The target is a DUF3247 family protein from Xanthomonadaceae, or possibly one domain of it.

Target sequence: MSKYAERVHTDRNKIAELEALVTQLPSEARVALLLEDGRQLRGTVPVQPTVQIFRDAQEQEGVNALLRLDDLADPSHQHHLWLDQVRKVTPLGSF

Starting antibody Fv, numbered sequentially along each chain: VH: EVQLVQSGAEVKKPGASVKVSCKASGYTFTGYFFHWVRQAPGQGLEWIGGINLKLGNTYYRRKFQGRVTMTADTSTSTVYMELSSLRSEDTAVYYCARDRSSDFYSPWTIAYWGQGTLVTVSS VL: DVQVTQSPSSLSASVGDRVTITCRSSQSLDDKNGFISLSWYLHKPGKAPQLLIYDARKRESGVPDRFSGSGSGTDFTLTISSLQPEDFATYYCLQSGYIPFTFGQGTKVEIK

Backbone model:
Amino acid sequence: MSKYAERVHTDRNKIAELEALVTQLPSEARVALLLEDGRQLRGTVPVQPTVQIFRDAQEQEGVNALLRLDDLADPSHQHHLWLDQVRKVTPLGSF
Amino acid sequence: EVQLVQSGAEVKKPGASVKVSCKASGYTFTGYFFHWVRQAPGQGLEWIGGINLKLGNTYYRRKFQGRVTMTADTSTSTVYMELSSLRSEDTAVYYCARDRSSDFYSPWTIAYWGQGTLVTVSS
Amino acid sequence: DVQVTQSPSSLSASVGDRVTITCRSSQSLDDKNGFISLSWYLHKPGKAPQLLIYDARKRESGVPDRFSGSGSGTDFTLTISSLQPEDFATYYCLQSGYIPFTFGQGTKVEIK
């Protein structure tokens, strides 16, 4: 069964960027995310995202990763993001 | 020195599965990308896919998606490739290989090769 | 998928000859950091493939200097400046700038 994403990537440089972002998003991490559109989100990563094969709307195969972020201010609000939307991850630490 | 030693030849019937092992030595095992490449009789080399041991994620060529699984066992420094629903056209020598670098941003380059494992699929 | 096409499919040559094999990619293999994701392999029956050239032009350690690689973008060449008896083999180019990785179809070099 094929999984679908809004965008997929096959080029080495973008794949390396996605893999590097995954290392900054371990399970249980508290982070601030700067998105490519300029939004900033703060929250907890319940499960580390995994770079996987997806298909786009044109049935082209490539990679992306689905990231869940539970909002810090309102934990009942779950953000579901494609990892290629994330420009920067800043750890918030845990106390 | 980097050494990759693969499991022995296998003979399988159509519809079966095969799991080929590749034991690595001579370096720190984790953090490298491993590739699997095959060559069917009279054919060229064909990349099957790979596994990034730093993260555990896998990449499979489309024609193998759904039939191939690549895994690793860090305690034994061994990577595995399992291919299911075998057909006669899967008869080939299967190679494991390690990428040249463990750095995310270095170019992928298949550099160190195992000796190959002949898998024969016949009725 | 990115296609790579080798030429010729086979050739016969004598010891001492200069041999040139070409590889053309359907997309540029240059990346933003100046790397070129094209490599060359030698493969003999019963042996594992051997990396000869990486990054289009760089000779792997232990490879004789009669082997050289050139090119960028989409057009690449492997040159053997003076063919030796041990050089009869099948040669492959590989693009690794895009998944899936794709090999050329191979060039069989036979000694006359």

Every structure and binding outcome described here comes from computation, and none from experiment.

The first design puts arginine in place of L:Gly97 in CDR-L3 (H: and L: mark the antibody's heavy and light chains; target residues have no prefix). Computed binding is essentially unchanged. The backbone hydrogen bond to Arg12 persists, and the new side chain adds a salt bridge to Asp11, perhaps offset by the cost of desolvating both charges. The starting antibody remains the current lead.

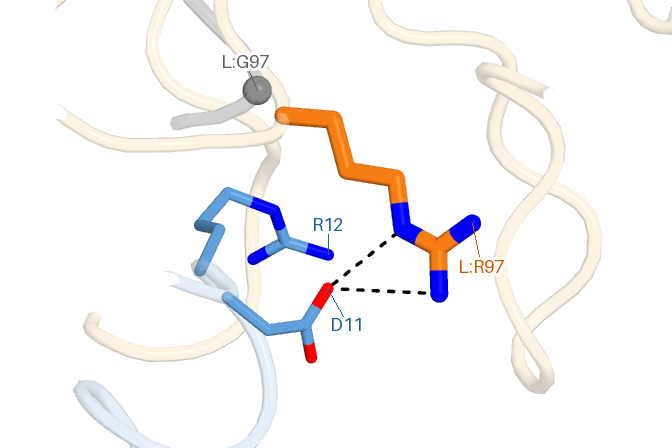
Arginine (new side chain, orange) in place of L:Gly97 (old residue, gray), with target residues Asp11 and Arg12 (blue). Only one of the repeated predictions is pictured each time, with dashes for its possible hydrogen bonds; some don't hold up in repeat predictions, and the text doesn't count them.

With methionine in place of H:Tyr59 in CDR-H2, computed binding goes down sharply. The tyrosine hydrogen-bonds to Glu19 and rests against Val51 and Val63, whereas the mutant cannot be placed reliably on the target. Methionine is hydrophobic but has neither the hydroxyl nor the flat ring, so it probably cannot serve both roles.

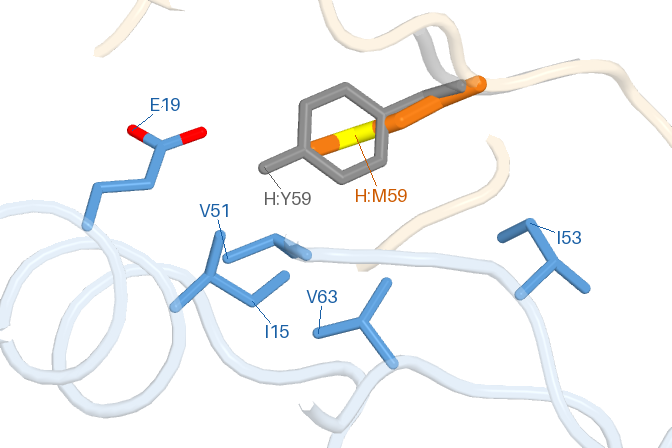
Methionine in place of H:Tyr59, with target residues including Glu19, Val51 and Val63.

The next design combines leucine in place of H:Phe104 and alanine in place of H:Ser106, both in CDR-H3, with arginine in place of L:Gly97. It scores above the starting antibody and becomes the current lead. Leucine keeps the phenylalanine's contact with Glu19 but gives up Ala20 and Thr23, while H:Tyr105 now meets Ala20. Alanine only grazes Arg12, where serine makes a backbone hydrogen bond, and the arginine again pairs with Asp11. Since that arginine is neutral alone, the CDR-H3 mutations probably contribute, although their effects cannot be separated.

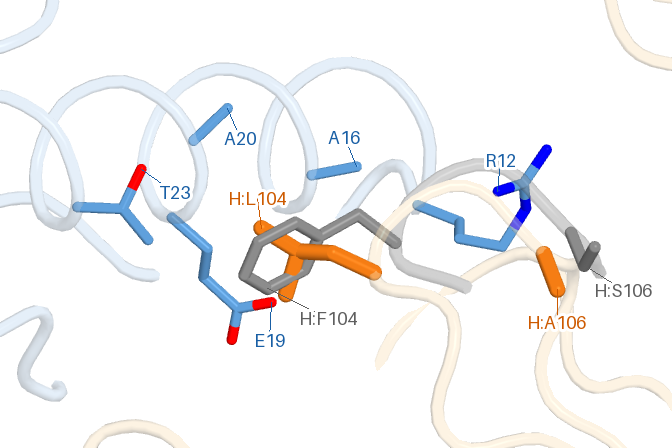
Leucine in place of H:Phe104 and alanine in place of H:Ser106, with the target's Arg12, Glu19, Ala20 and Thr23.

Valine in place of H:Asn52 in CDR-H2 is predicted to diminish binding severely. Asparagine donates a hydrogen bond to Glu19, and with valine no dependable complex emerges. A nonpolar side chain here would deprive the carboxylate of a partner, which plausibly explains the loss.

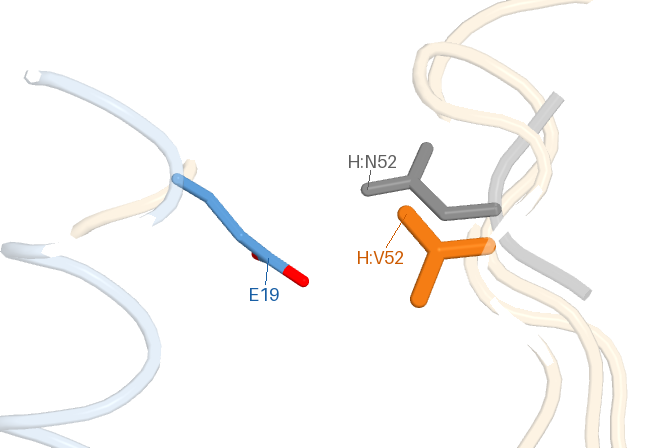
Valine in place of H:Asn52, beside the target's Glu19.

Serine in place of L:Asn33 in CDR-L1 leaves computed binding about level. The asparagine only brushes Asn13, while serine hydrogen-bonds to it. That bond may simply replace one with water, and the mutation is not retained.

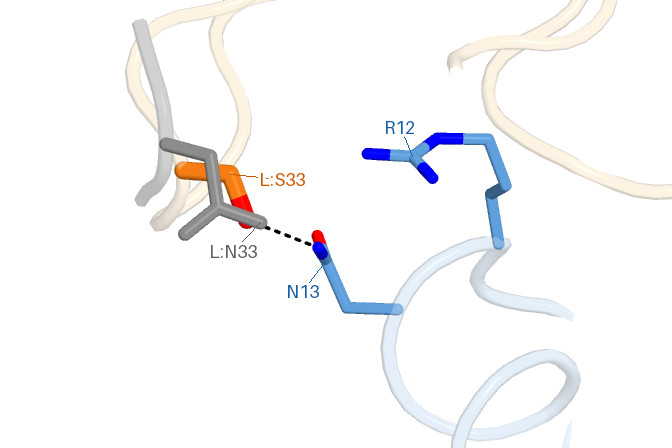
Serine in place of L:Asn33, near the target's Arg12 and Asn13.

A design with tyrosine in place of H:Leu55 in CDR-H2 scores far below the current lead. Leucine lies against Glu19 and Val22 on the target's helix, but the mutant has no trustworthy docked arrangement. The longer, rigid ring is probably too bulky for this spot.

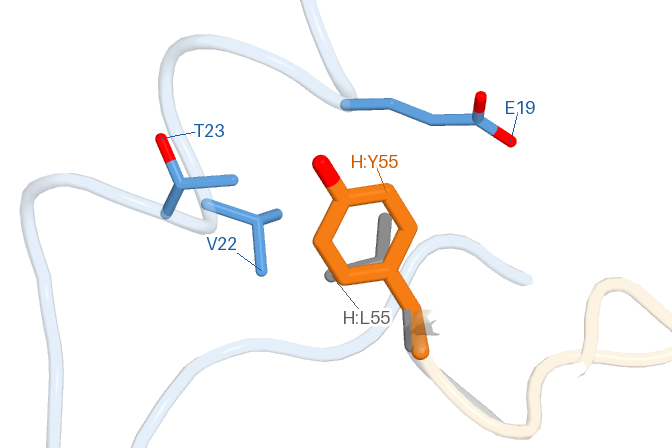
Tyrosine in place of H:Leu55, with the target's Glu19, Val22 and Thr23.

With tryptophan in place of H:Ala106, computed binding goes down. Both residues make only marginal contact with Arg12, so the contacts do not explain the decline. The large indole may disturb the shape of CDR-H3.

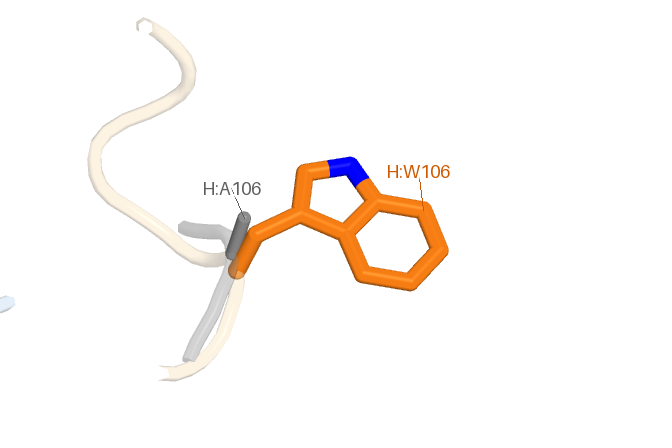
Tryptophan in place of H:Ala106, with no target residue near enough to be drawn.

Serine in place of H:Leu55, isoleucine in place of H:Tyr59 and aspartate in place of H:Tyr105 are together predicted to diminish binding greatly. In the current lead, H:Leu55 touches Glu19 and Val22, H:Tyr59 bonds to Glu19 while covering Ile15, Val51 and Val63, and H:Tyr105 meets Ala20. The mutant yields no credible complex. Losing both nonpolar surface and a hydrogen bond is a likely cause, but no single mutation can be blamed.

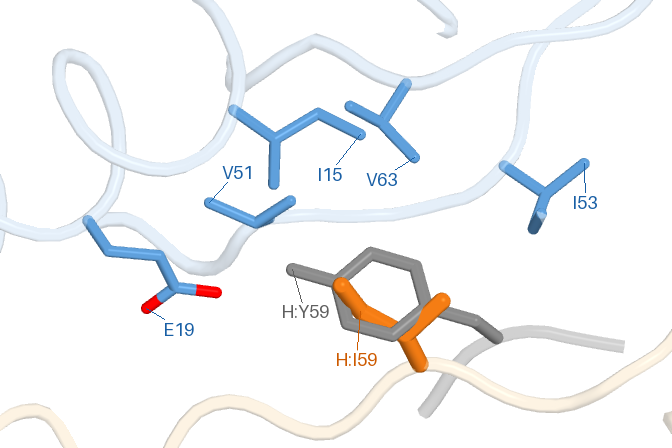
Isoleucine in place of H:Tyr59, with the target's Ile15, Glu19, Val51, Ile53 and Val63.

Another design carries asparagine in place of H:Leu55, tryptophan in place of H:Leu104 and tyrosine in place of H:Ala106. It scores far below the current lead. Both leucines normally lean on Glu19, H:Leu55 also reaches Val22, and the alanine skims Arg12. The mutant's position on the target is too uncertain to assign new contacts. Added polarity in CDR-H2, added bulk in CDR-H3, or both could be responsible.

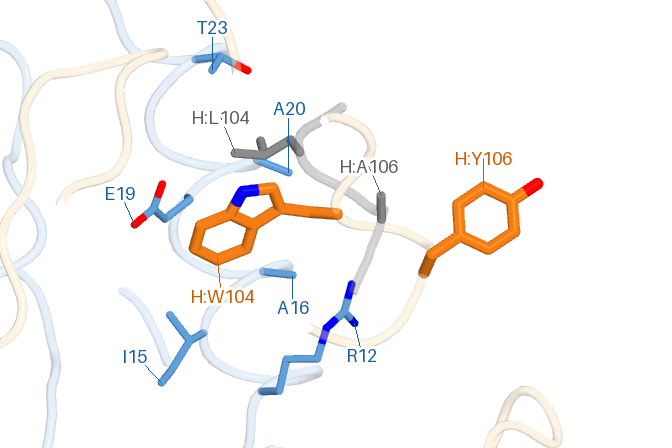
Tryptophan in place of H:Leu104 and tyrosine in place of H:Ala106, with target residues including Arg12, Ala16 and Glu19.

Leucine in place of L:Ile99 in CDR-L3 is predicted to boost binding, and this design becomes the current lead. Either isomer makes a backbone hydrogen bond with Thr10 and sits against Ile15, while elsewhere H:Asn57 loses its contact with Val51. These contacts do not account for the gain, though moving the branch away from the backbone may let the loop settle more comfortably.

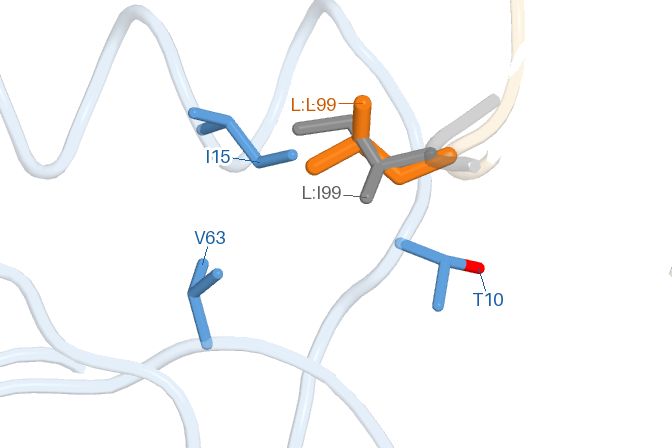
Leucine in place of L:Ile99, with the target's Thr10, Ile15 and Val63.

With tyrosine in place of H:Trp108 in CDR-H3, glutamine in place of L:Asn33 and methionine in place of L:Leu99, computed binding goes down steeply. The tryptophan covers Arg12 and Ile15, the leucine engages Thr10 and Ile15, and the asparagine hardly reaches Asn13. No reliable binding mode is found for the mutant. A smaller ring and a more flexible chain may loosen the packing around Ile15, but the three mutations are confounded.

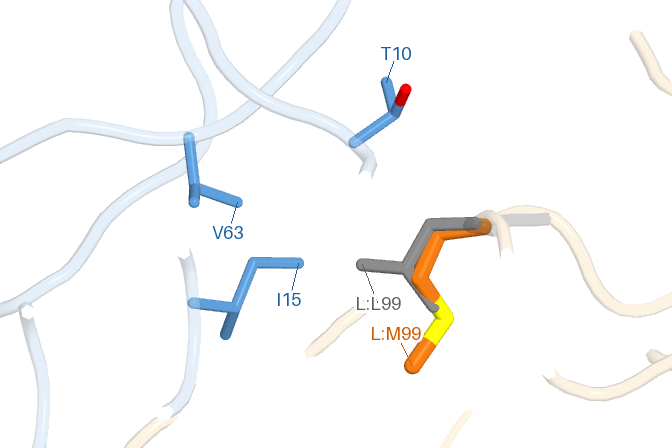
Methionine in place of L:Leu99, overlaid on the earlier design's pose, with the target's Thr10, Ile15 and Val63.

The combination of aspartate in place of H:Leu104, lysine in place of H:Tyr105 and phenylalanine in place of L:Leu99 scores below the current lead. In that lead, H:Leu104 makes a backbone hydrogen bond to Arg12 and touches Glu19, and H:Tyr105 touches Ala20. Their charged replacements have only glancing contacts, aspartate with Arg12 and Ala16 and lysine with Arg12. The phenylalanine keeps the Thr10 backbone bond but packs against Thr10 and Ile53 instead of Ile15, which H:Tyr59 picks up. Charged groups probably suit the alanine-bearing face of the helix poorly, although the light-chain mutation may also matter.

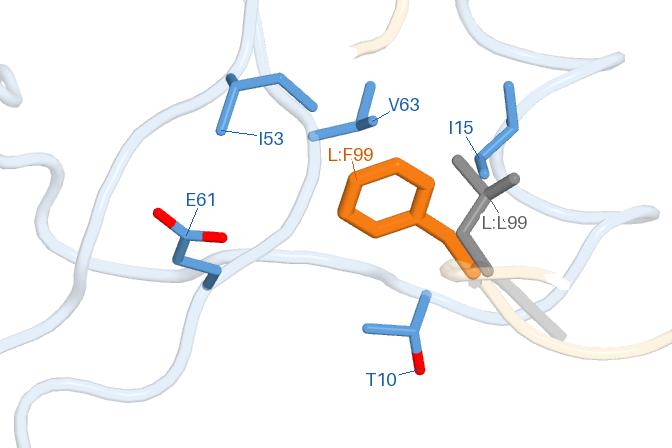
Phenylalanine in place of L:Leu99, with target residues including Thr10, Ile15 and Ile53.

Valine in place of H:Leu55 is predicted to diminish binding. Like leucine, it contacts Glu19, and H:Tyr59 gains contact with Ile15, but H:Asn57 loses its hydrogen bond to Glu19. The penalty may therefore be indirect, arising from a polar neighbour left without its partner.

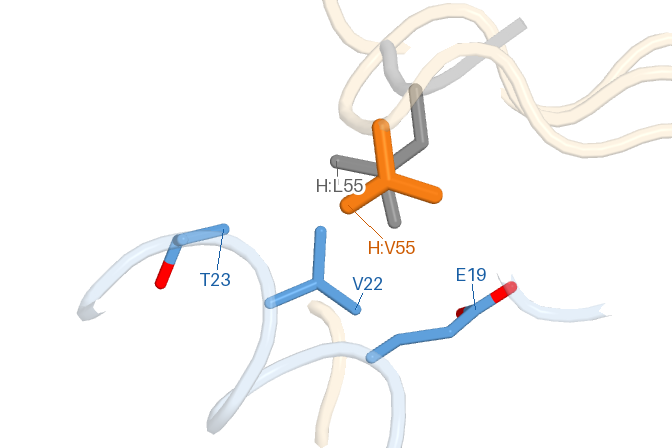
Valine in place of H:Leu55, with the target's Glu19, Val22 and Thr23.

The next design has arginine in place of H:Leu104, phenylalanine in place of H:Ala106 and glutamate in place of L:Arg97. Computed binding goes down. Both heavy-chain positions lose backbone hydrogen bonds to Arg12 and are left scarcely touching the target, and H:Tyr105 lets go of Ala20. The glutamate keeps the backbone bond to Arg12 and trades the Asp11 salt bridge for one with Arg12. The new ion pair apparently cannot compensate for a disengaged CDR-H3.

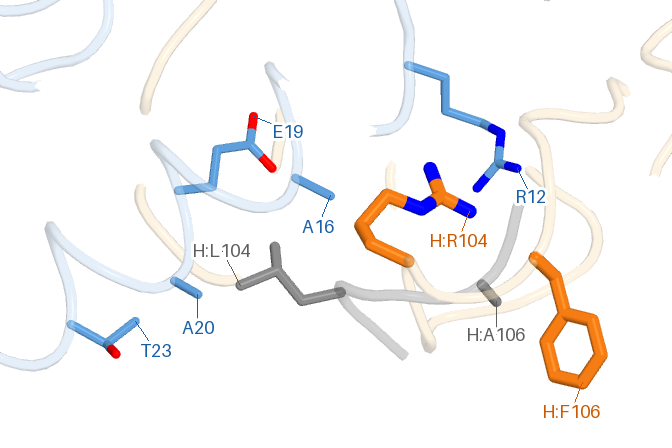
Arginine in place of H:Leu104 and phenylalanine in place of H:Ala106, with target residues including Arg12, Ala16 and Glu19.

With phenylalanine in place of H:Leu55, tyrosine in place of H:Trp108 and asparagine in place of L:Ser96 in CDR-L3, the antibody scores far below the current lead. The leucine ordinarily meets Glu19, the tryptophan spans Arg12 and Ile15, and the serine is at the fringe of Arg12. No convincing complex is obtained. The result echoes the earlier designs with a ring at H:55 or tyrosine at H:108, without showing which matters here.

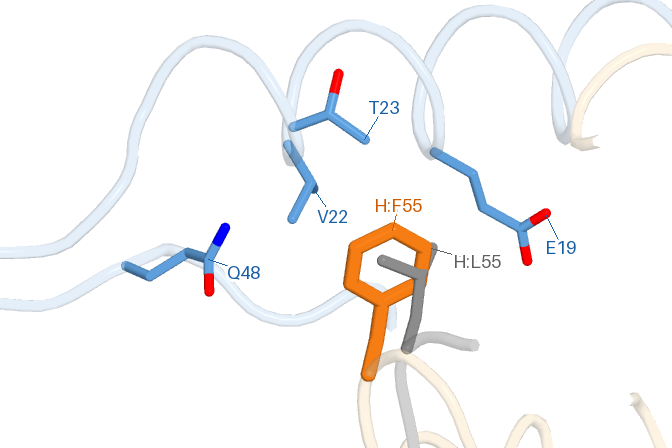
Phenylalanine in place of H:Leu55, with the target's Glu19, Val22, Thr23 and Gln48.

Valine in place of H:Leu55 returns, now with alanine in place of H:Asn57 in CDR-H2 and phenylalanine in place of H:Tyr105. Computed binding goes up, and all three mutations enter the current lead. Valine reaches Val22 as well as Glu19, while alanine forfeits the asparagine's hydrogen bond and only skirts Glu19 and Val51. Phenylalanine extends the tyrosine's contact with Ala20 to Ala16 and Glu17. Because valine alone is unfavourable, the gain depends on one or both companions. Alanine may remove the stranded amide, or the ring may lie better on the helix without its hydroxyl.

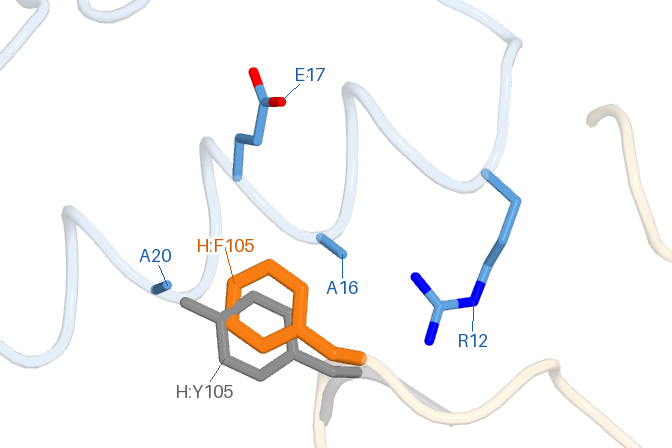
Phenylalanine in place of H:Tyr105, with the target's Arg12, Ala16, Glu17 and Ala20.

Leucine in place of L:Asp31 in CDR-L1 is predicted to boost binding and is kept. The aspartate forms a salt bridge with Arg12 in the starting antibody, but by this stage it only rests against Asn13. Leucine instead lies against Arg12, presumably along its aliphatic stem. Elsewhere, L:Lys32 gains a backbone hydrogen bond to Asn13, L:Leu99 packs against Thr10 and framework residue H:Tyr60 meets Ile53, while H:Phe105 leaves Glu17. The benefit may thus reflect a small resettling of the whole interface.

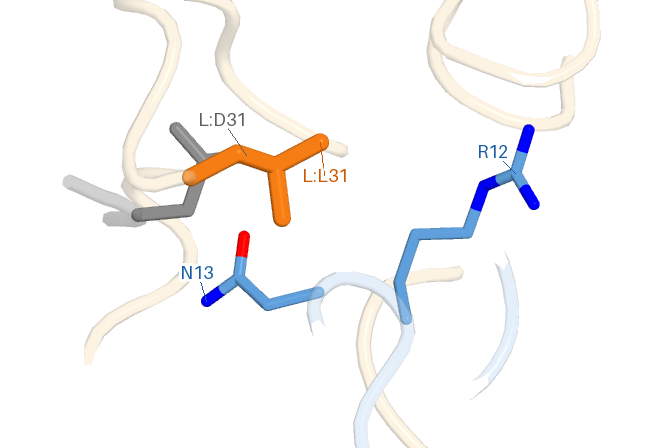
Leucine in place of L:Asp31, with the target's Arg12 and Asn13.

This design is the best overall, scoring far above the starting antibody with a confidently predicted interface.

Final sequence: VH: EVQLVQSGAEVKKPGASVKVSCKASGYTFTGYFFHWVRQAPGQGLEWIGGINLKVGATYYRRKFQGRVTMTADTSTSTVYMELSSLRSEDTAVYYCARDRSSDLFAPWTIAYWGQGTLVTVSS VL: DVQVTQSPSSLSASVGDRVTITCRSSQSLDLKNGFISLSWYLHKPGKAPQLLIYDARKRESGVPDRFSGSGSGTDFTLTISSLQPEDFATYYCLQSRYLPFTFGQGTKVEIK

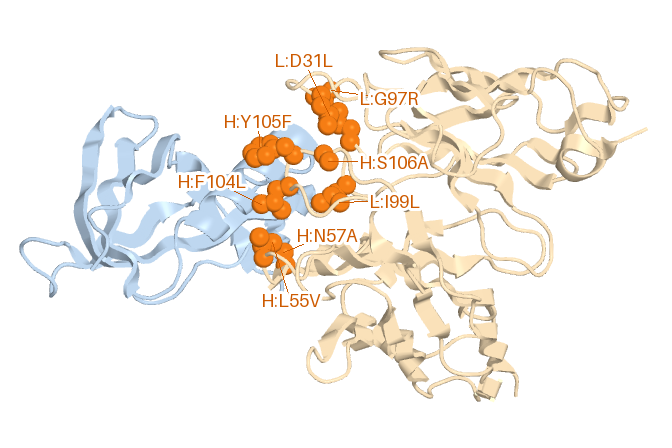
The whole final complex, with the target pale blue, the antibody pale orange and side chains that differ from the start as orange spheres.

The predictions favour a binder that grips the target's helix at Glu19 and Arg12. Glu19 calls for hydrogen-bond donors at H:Asn52 and H:Tyr59, whose ring also covers Ile15, Val51 and Val63; the donor at H:57 can be spared in a suitable context. Beside them, H:55 suits a compact aliphatic residue, either leucine or, alongside H:Ala57 and H:Phe105, valine. Around Arg12 and Ile15, the favoured design provides hydrophobic packing through H:Trp108, L:Leu31 and L:Leu99, with backbone hydrogen bonds from L:97, H:104 and H:106 to Arg12 and from L:99 to Thr10. Nonpolar H:Leu104 and H:Phe105 cover the face bearing Ala16 and Ala20.

The predictions argue against removing the donors at H:52 or H:59, and against aromatic bulk at H:55 or H:106. Charges at H:104 or H:105 and tyrosine at H:108 also look unfavourable, though they appear only in combined mutations. An extra salt bridge or hydrogen bond from the light chain does little by itself for computed binding.